Side-chain requirements for a minibinder against a bacterial ABM domain

The site on this bacterial ABM domain-containing protein posed a problem of mixed chemistry. Nonpolar side chains lay among amides, hydroxyls and charged groups, spread over helices, a strand and loops. A binder had to cover the former without stranding the latter away from water. Binding was never measured, and every structure and effect described here is a computational prediction.

Target sequence: MSLPANLVTIHPYFKAHAGTTFEQIEEVLREFVAATKTEPDCLFYEFTVNDDVVFCREGYPGGEATLHHLQNVGSVIAKMLTISDMIRLEFHGPAAEIDKLREPLAHLNPAWFVLHGGIER

Starting minibinder: GSKTVKELIEEFKRIGERAVKEPDPEDVEKDLRRMRELLDAIAEKLKEDGGEDDEENRDLLFDVYVYYIGVPQEVQRRRREREERRRRRRRRRR

This is the structural model for those sequences.
Amino acid sequence: MSLPANLVTIHPYFKAHAGTTFEQIEEVLREFVAATKTEPDCLFYEFTVNDDVVFCREGYPGGEATLHHLQNVGSVIAKMLTISDMIRLEFHGPAAEIDKLREPLAHLNPAWFVLHGGIER
Amino acid sequence: GSKTVKELIEEFKRIGERAVKEPDPEDVEKDLRRMRELLDAIAEKLKEDGGEDDEENRDLLFDVYVYYIGVPQEVQRRRREREERRRRRRRRRR
Repeated sequence: MSLPANLVTIHPYFKAHAGTTFEQIEEVLREFVAATKTEPDCLFYEFTVNDDVVFCREGYPGGEATLHHLQNVGSVIAKMLTISDMIRLEFHGPAAEIDKLREPLAHLNPAWFVLHGGIER
Repeated sequence: GSKTVKELIEEFKRIGERAVKEPDPEDVEKDLRRMRELLDAIAEKLKEDGGEDDEENRDLLFDVYVYYIGVPQEVQRRRREREERRRRRRRRRR
């Protein structure tokens, strides 16, 4: 059980709008999950919730698979933003993979976290 | 309708540029709702013109979605910068 050396993770933080019900949030999360299930490259994809903030633990083998995911769920992200604000967006991975994402995703204004160490699989 | 995909995208981007400059959160939300309507129109128009499975259309839709997602991010970024400047001024005066 090992993760690839080119692993890229995305960490979005969605804060629900005042008045948004948890049922509304869960409906959109089911749409995210259904769309992401079609991606054989998605390594893990888990939503977690802290009060009114929804977070996703998600990983892809490289920048290309990451872009494919974002292309696949773009419409669902737009739907999520009708009921929440994305208060933070992070991308984590090796420099070579993060560099692939900088230009196409520049408009998202994410925090870029470049890998500088860890344990090997 | 009568507008081309290019005309819809131009209007979409004009509203996005306006939204990032709006001081009133209610006006920002109004602009975002209009942009969402234009997203739907763009997707519908691409369906009429060549279908959603065309690689060029998928790339175009991706760019439009990335732009849309980025507008509230830029609004929040500018808001945080203004707050940070206010905090620095308070520290200097105290």

Initially, the binder's third helix made most of the contacts, laying Phe62, Tyr65, Val66, Tyr68 and Ile69 against the target's helix from Leu70 to Leu81 and its Leu105 and Leu108. Its second helix contributed Arg36. Each variant was made from the current lead, the best design up to that point, and compared with it.

R36K seemed, in the prediction, to help binding and became the current lead. In the second helix, arginine had rested on target Thr82, whereas lysine reached target Ala78 as well. The slimmer side chain may have fitted this surface more closely while keeping the positive charge.

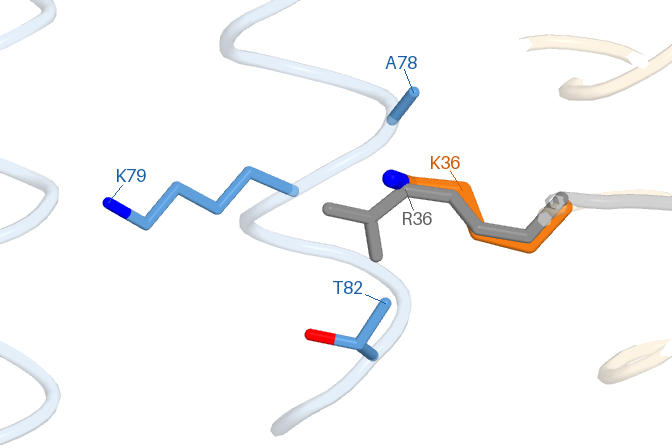
R36K beside target Ala78, Lys79 and Thr82, with the old side chain gray, the new one orange and target residues blue. Throughout, dashed lines are the polar contacts of just the one model drawn; the discussion ignores those that don't recur across predictions.

According to the model, P72W probably impaired recognition of the target severely. Proline in the third helix had made no lasting contact. Tryptophan met target Leu81, and binder Gln76 and Arg79 engaged target Asp85, but binder Tyr68 lost that leucine, and contacts with target Thr82 and Met86 disappeared. In this setting the large ring apparently displaced existing packing, and the mutation was set aside.

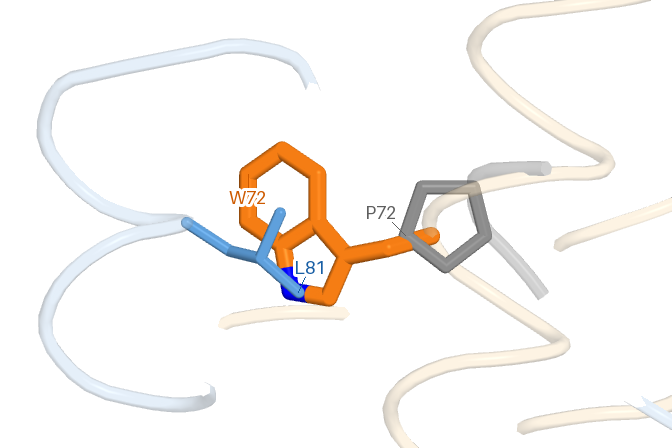
P72W beside target Leu81.

D40L+I69T+P72W gave a better predicted binder and was adopted. In the second helix, leucine replaced an unengaged aspartate and covered target Lys79 and Thr82. Threonine kept only target Leu108 of isoleucine's partners, releasing Ile77 and Leu81. The binder shifted, with Trp72 now lying on target Asp85, Met86 and Ile87, and binder Lys36 hydrogen bonding to target His17 and the Leu81 backbone. Tryptophan's value thus seemed to depend on its neighbors, although the individual contributions were not separated.

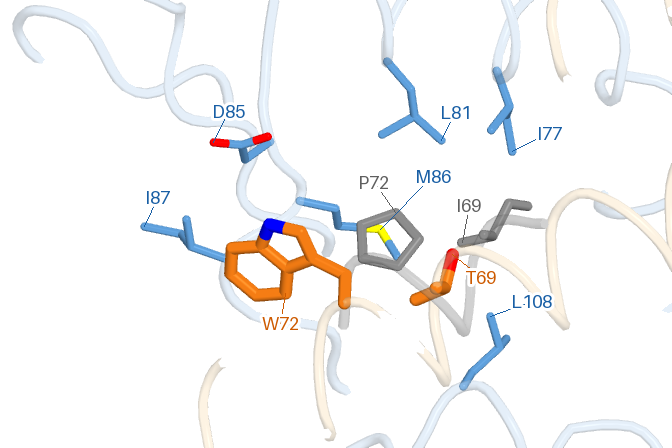
I69T+P72W with target Ile77, Leu81, Asp85, Met86, Ile87 and Leu108.

For R58K+Q73N, predicted affinity improved, and both third-helix mutations were carried forward. Arginine had leaned on target Gln71, while lysine hydrogen bonded to target Asn72. Glutamine had touched target Asn109, while the shorter asparagine hydrogen bonded to the target backbone at His107 and Leu108. Either or both of these exchanges of packing for polar bonding could explain the gain.

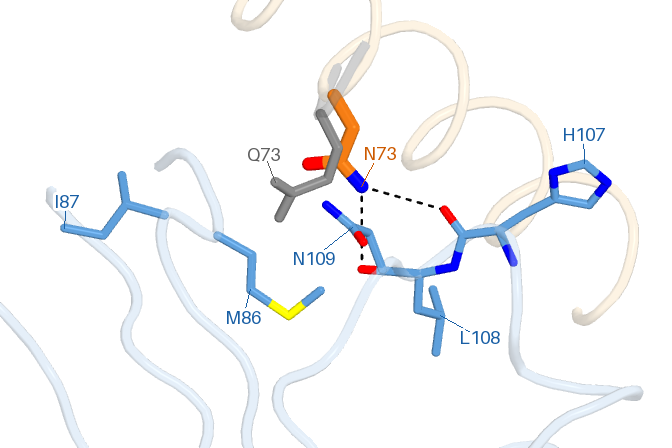
Q73N near target His107, Leu108 and Asn109.

The computed effect of K47E+Y68I on binding was strongly negative, and the current lead was retained. The model could not place this variant reliably. Binder Lys47 had been free of the target, whereas Tyr68 had covered target Leu81, so loss of the aromatic ring was the likelier cause.

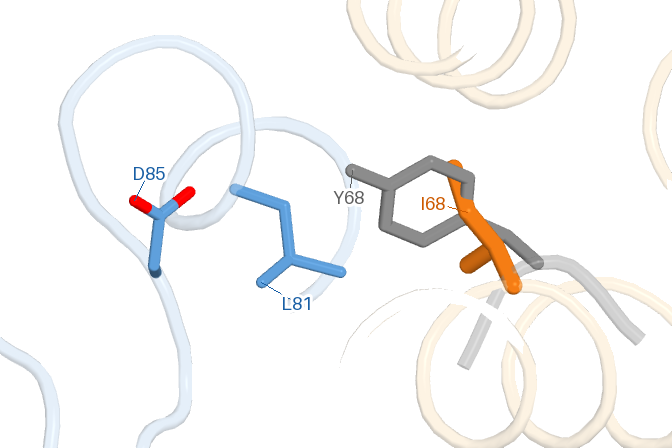
Y68I near target Leu81 and Asp85.

L61V appeared to hurt predicted binding badly and was dropped. From the third helix, leucine had spanned target Gly74 and Ser75, but valine reached only Gly74. Binder Tyr65 also lost its hydrogen bond to the target Leu70 backbone. Leucine's extra length probably suited this shallow surface, and valine is less favorable in a helix.

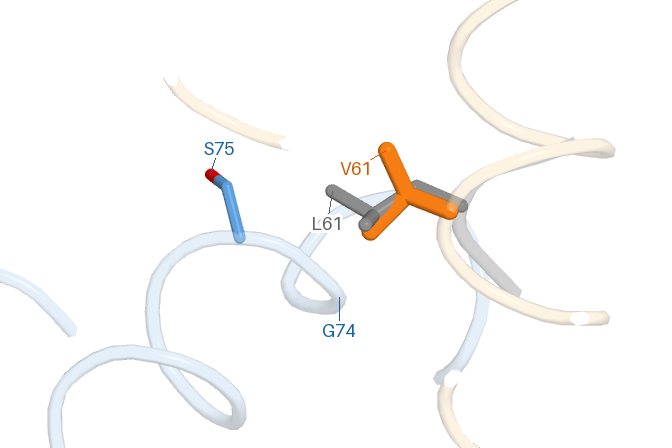
L61V opposite target Gly74 and Ser75.

In the model, G50K+E55P+Y68I probably weakened recognition greatly, leaving no dependable arrangement of the complex, and it was not kept. Neither Gly50 nor Glu55 of the binder had held the target, but proline could have disturbed the third helix. The tyrosine over target Leu81 had also been removed again.

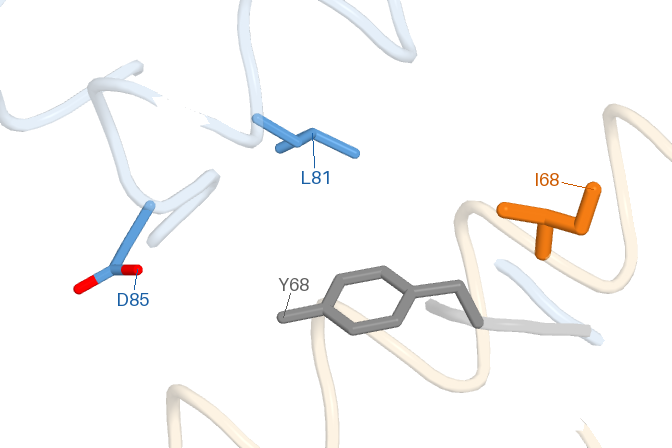
Y68I with target Leu81 and Asp85.

I9V+E22R+Y65T was predicted to be a far worse binder and was discarded, its position on the target uncertain. Binder Ile9, in the first helix, and Glu22, in a loop, had lain outside the interface. Tyr65 had covered target Gly74 and Ile77 while bonding to the Leu70 backbone. Threonine was probably too short to do both, although it was not tested alone.

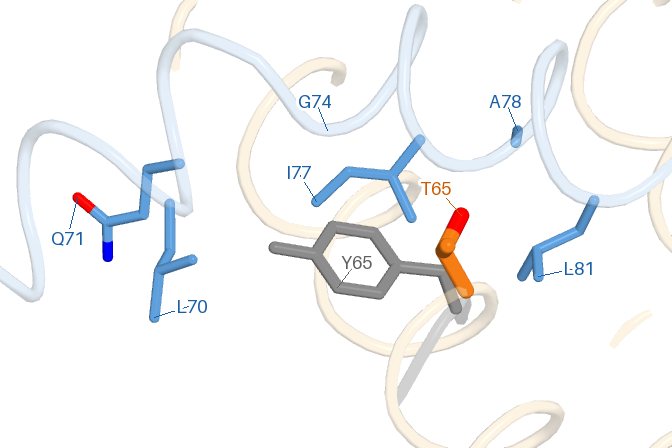
Y65T near target Leu70, Gly74 and Ile77.

With K36L+K58R+F62V, expected affinity was severely compromised and no reliable complex emerged, so the current lead stood. Leucine could not reproduce binder Lys36's salt bridge to target Asp85 or its hydrogen bonds to target His17 and the Leu81 and Ser84 backbone. The variant also replaced the lysine bonded to target Asn72 and shrank the side chain covering target Leu70, Gln71 and Leu105. Any of these could have contributed.

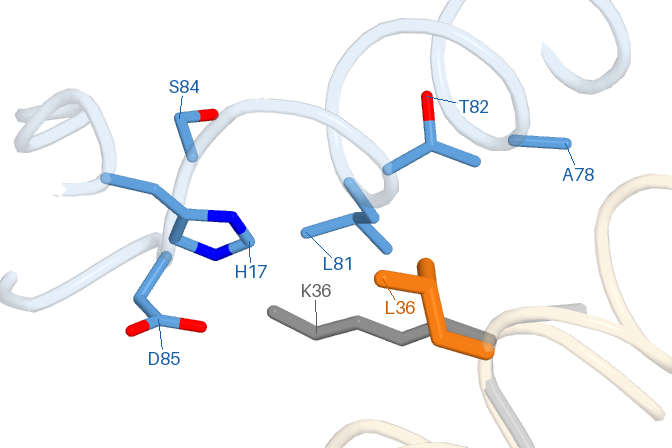
K36L, with the variant overlaid on the earlier design's pose, near target His17, Leu81, Ser84 and Asp85.

The modelled effect of L39F+V66A+W72V was sharply negative, and it was rejected. In the second helix, phenylalanine extended leucine's contact with target Ala78 to Ile77 and Leu81. However, alanine kept target His107 but lost Leu108, and valine abandoned the strand that tryptophan had covered. These losses may have outweighed the added packing, or the new ring may itself have crowded the interface.

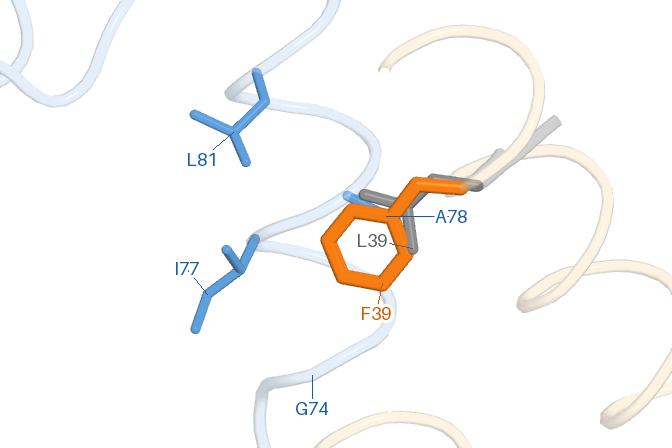
L39F against target Ile77, Ala78 and Leu81.

Y65E seemed very harmful to predicted binding and was not retained. Glutamate still touched target Gly74 and Ile77 but lacked the hydrogen bond to the Leu70 backbone, and binder Lys58 lost its bond to target Asn72. A carboxylate is costly to bury and cannot donate a hydrogen bond, which suggested a need for tyrosine's ring and hydroxyl, consistent with the Y65T variant.

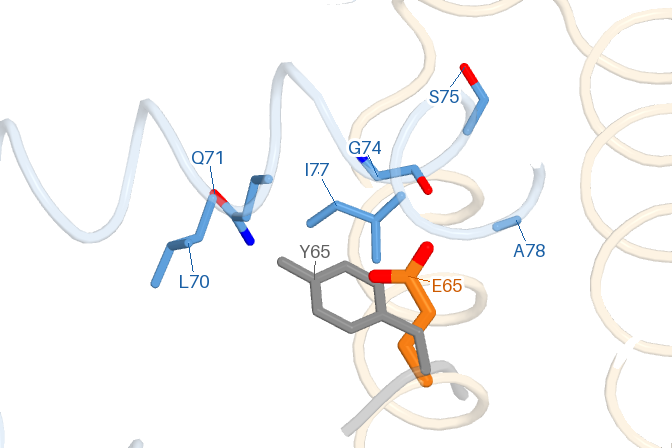
Y65E near target Leu70, Gly74 and Ile77.

By the model's account, R18Q+A41D probably left recognition intact, and the current lead was unchanged. Neither position, in the binder's first and second helices respectively, engaged the target before or after mutation, which presumably allowed the changes in charge.

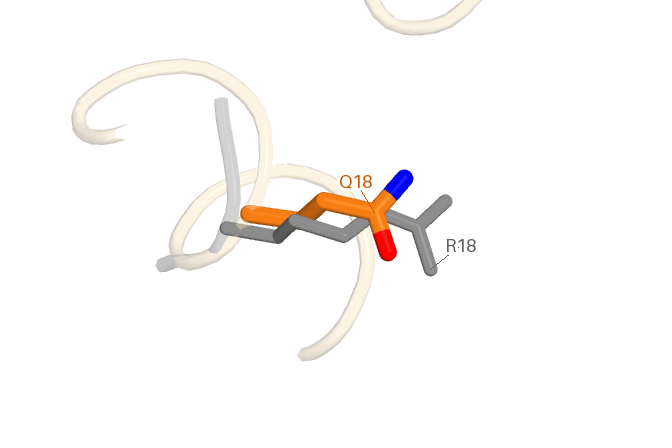
R18Q, with no target residue near enough to be drawn.

K47E+R78L gave essentially no change in predicted binding and was not adopted. The charge reversal in the second helix and the new leucine in the third both lacked a lasting target partner, as had the original residues.

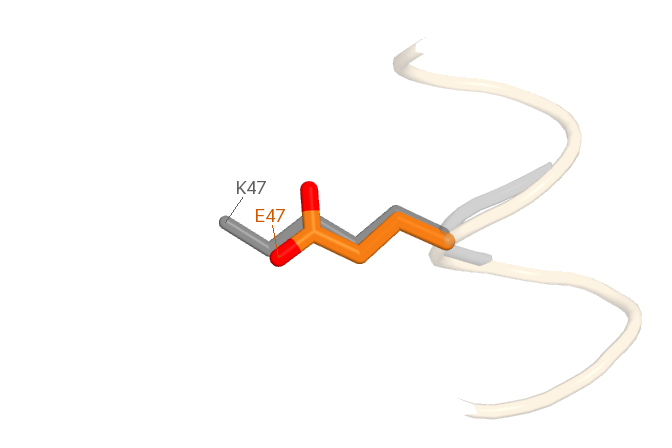
K47E, with no target residue in drawing range.

For K47E alone, computed affinity was practically unaltered, and the current lead remained. Neither lysine nor glutamate held the target. This pointed to Y68I as the source of the large loss in K47E+Y68I, perhaps because isoleucine could not replace the broad ring over target Leu81.

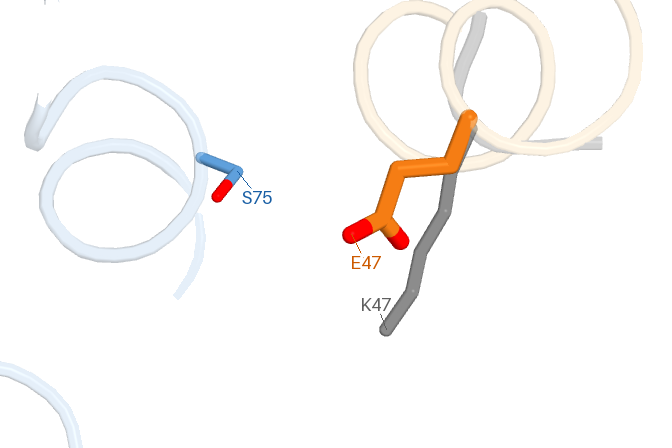
K47E with target Ser75.

The predicted effect of G50K was about neutral, and it was not carried forward. This second-helix position stayed clear of the target, although binder Lys58 gained packing against target Asn72. The earlier loss with G50K+E55P+Y68I therefore more plausibly came from Y68I, possibly compounded by the proline.

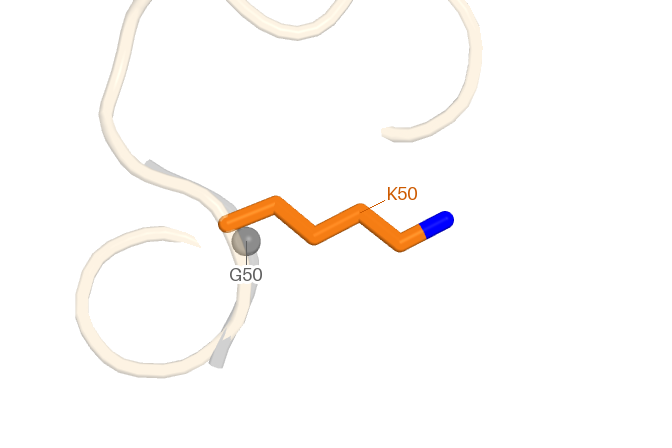
G50K, with no target residue close enough to be shown.

F62L seemed binding-neutral in the model and did not replace the current lead. Leucine preserved the contacts with target Leu70 and Gln71 but lost Leu105, while binder Leu40 and Lys58 gained packing on target Ala78 and Gln71, respectively. A sizeable nonpolar side chain apparently sufficed here without an aromatic ring.

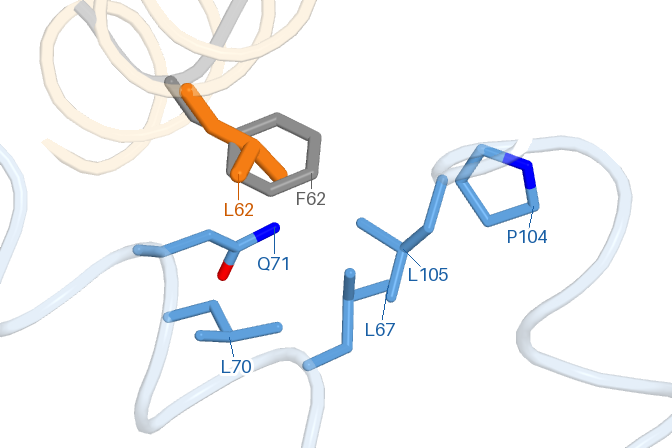
F62L near target Leu70, Gln71 and Leu105.

The model indicated that K58L+V66G+N73A probably impaired recognition heavily, and it was set aside. Leucine rested on target Gln71 in place of the hydrogen bond to Asn72. Glycine only grazed target His107, where valine had covered both His107 and Leu108, and alanine gave up asparagine's bonds to their backbone. The binder's hold seemed to loosen at both ends of the contact, and glycine may also have destabilized its helix.

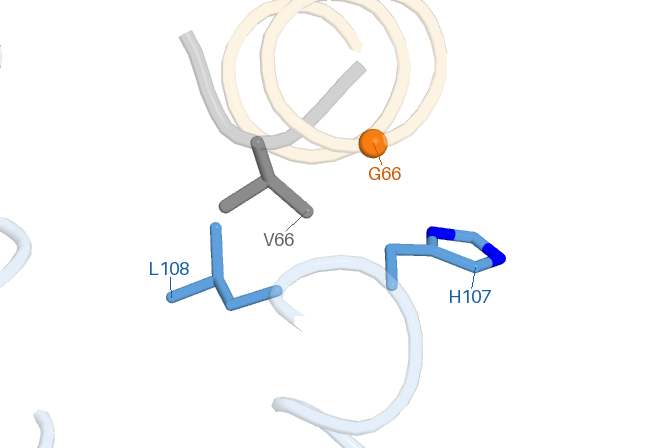
V66G opposite target His107 and Leu108.

L39R yielded a much worse predicted binder, which could not be positioned with any certainty and was discarded. Binder Leu39 had sat on target Ala78. Arginine probably brought too much length and charge to this small nonpolar patch, close to target Lys79.

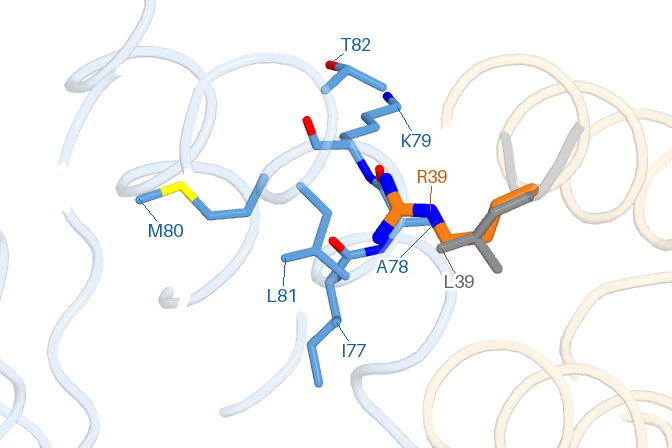
L39R, with the variant superposed on the earlier design's pose, near target Ile77, Ala78, Lys79 and Leu81.

The best design overall carried R36K+D40L+R58K+I69T+P72W+Q73N. It was predicted to bind far better than the starting design, and its interface was modelled with confidence.

Final sequence: GSKTVKELIEEFKRIGERAVKEPDPEDVEKDLRRMKELLLAIAEKLKEDGGEDDEENKDLLFDVYVYYTGVWNEVQRRRREREERRRRRRRRRR

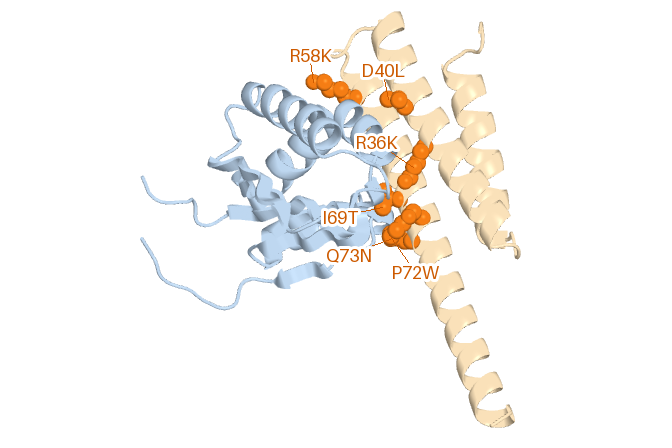
The final complex, with the target pale blue, the binder pale orange and side chains that differ from the start as orange spheres.

Taken together, the predictions favored nonpolar coverage of the target's main contact helix. Binder Leu61 lay over target Gly74 and Ser75, Leu39 over Ala78, Leu40 over Lys79 and Thr82, and Tyr68 over Leu81. Binder Tyr65 combined packing with a bond to the target backbone, and position 62 accepted phenylalanine or leucine. Binder Val66 and Thr69 met target Leu108, while Trp72 covered the target strand, a benefit seen only in the company of D40L+I69T.

Around this core, the predictions favored hydrogen-bonding side chains: binder Lys36 toward target His17 and Asp85, Lys58 toward Asn72, Asp59 toward Gln71, and Asn73 toward the backbone of His107 and Leu108. They argued most directly against glutamate at binder position 65, arginine at 39 and valine at 61, and indirectly against isoleucine at 68. Variants that shrank position 66 together with 72 or 73 also fared poorly, whereas charge changes outside the interface, at positions 18, 41, 47, 50 and 78, offered no predicted advantage.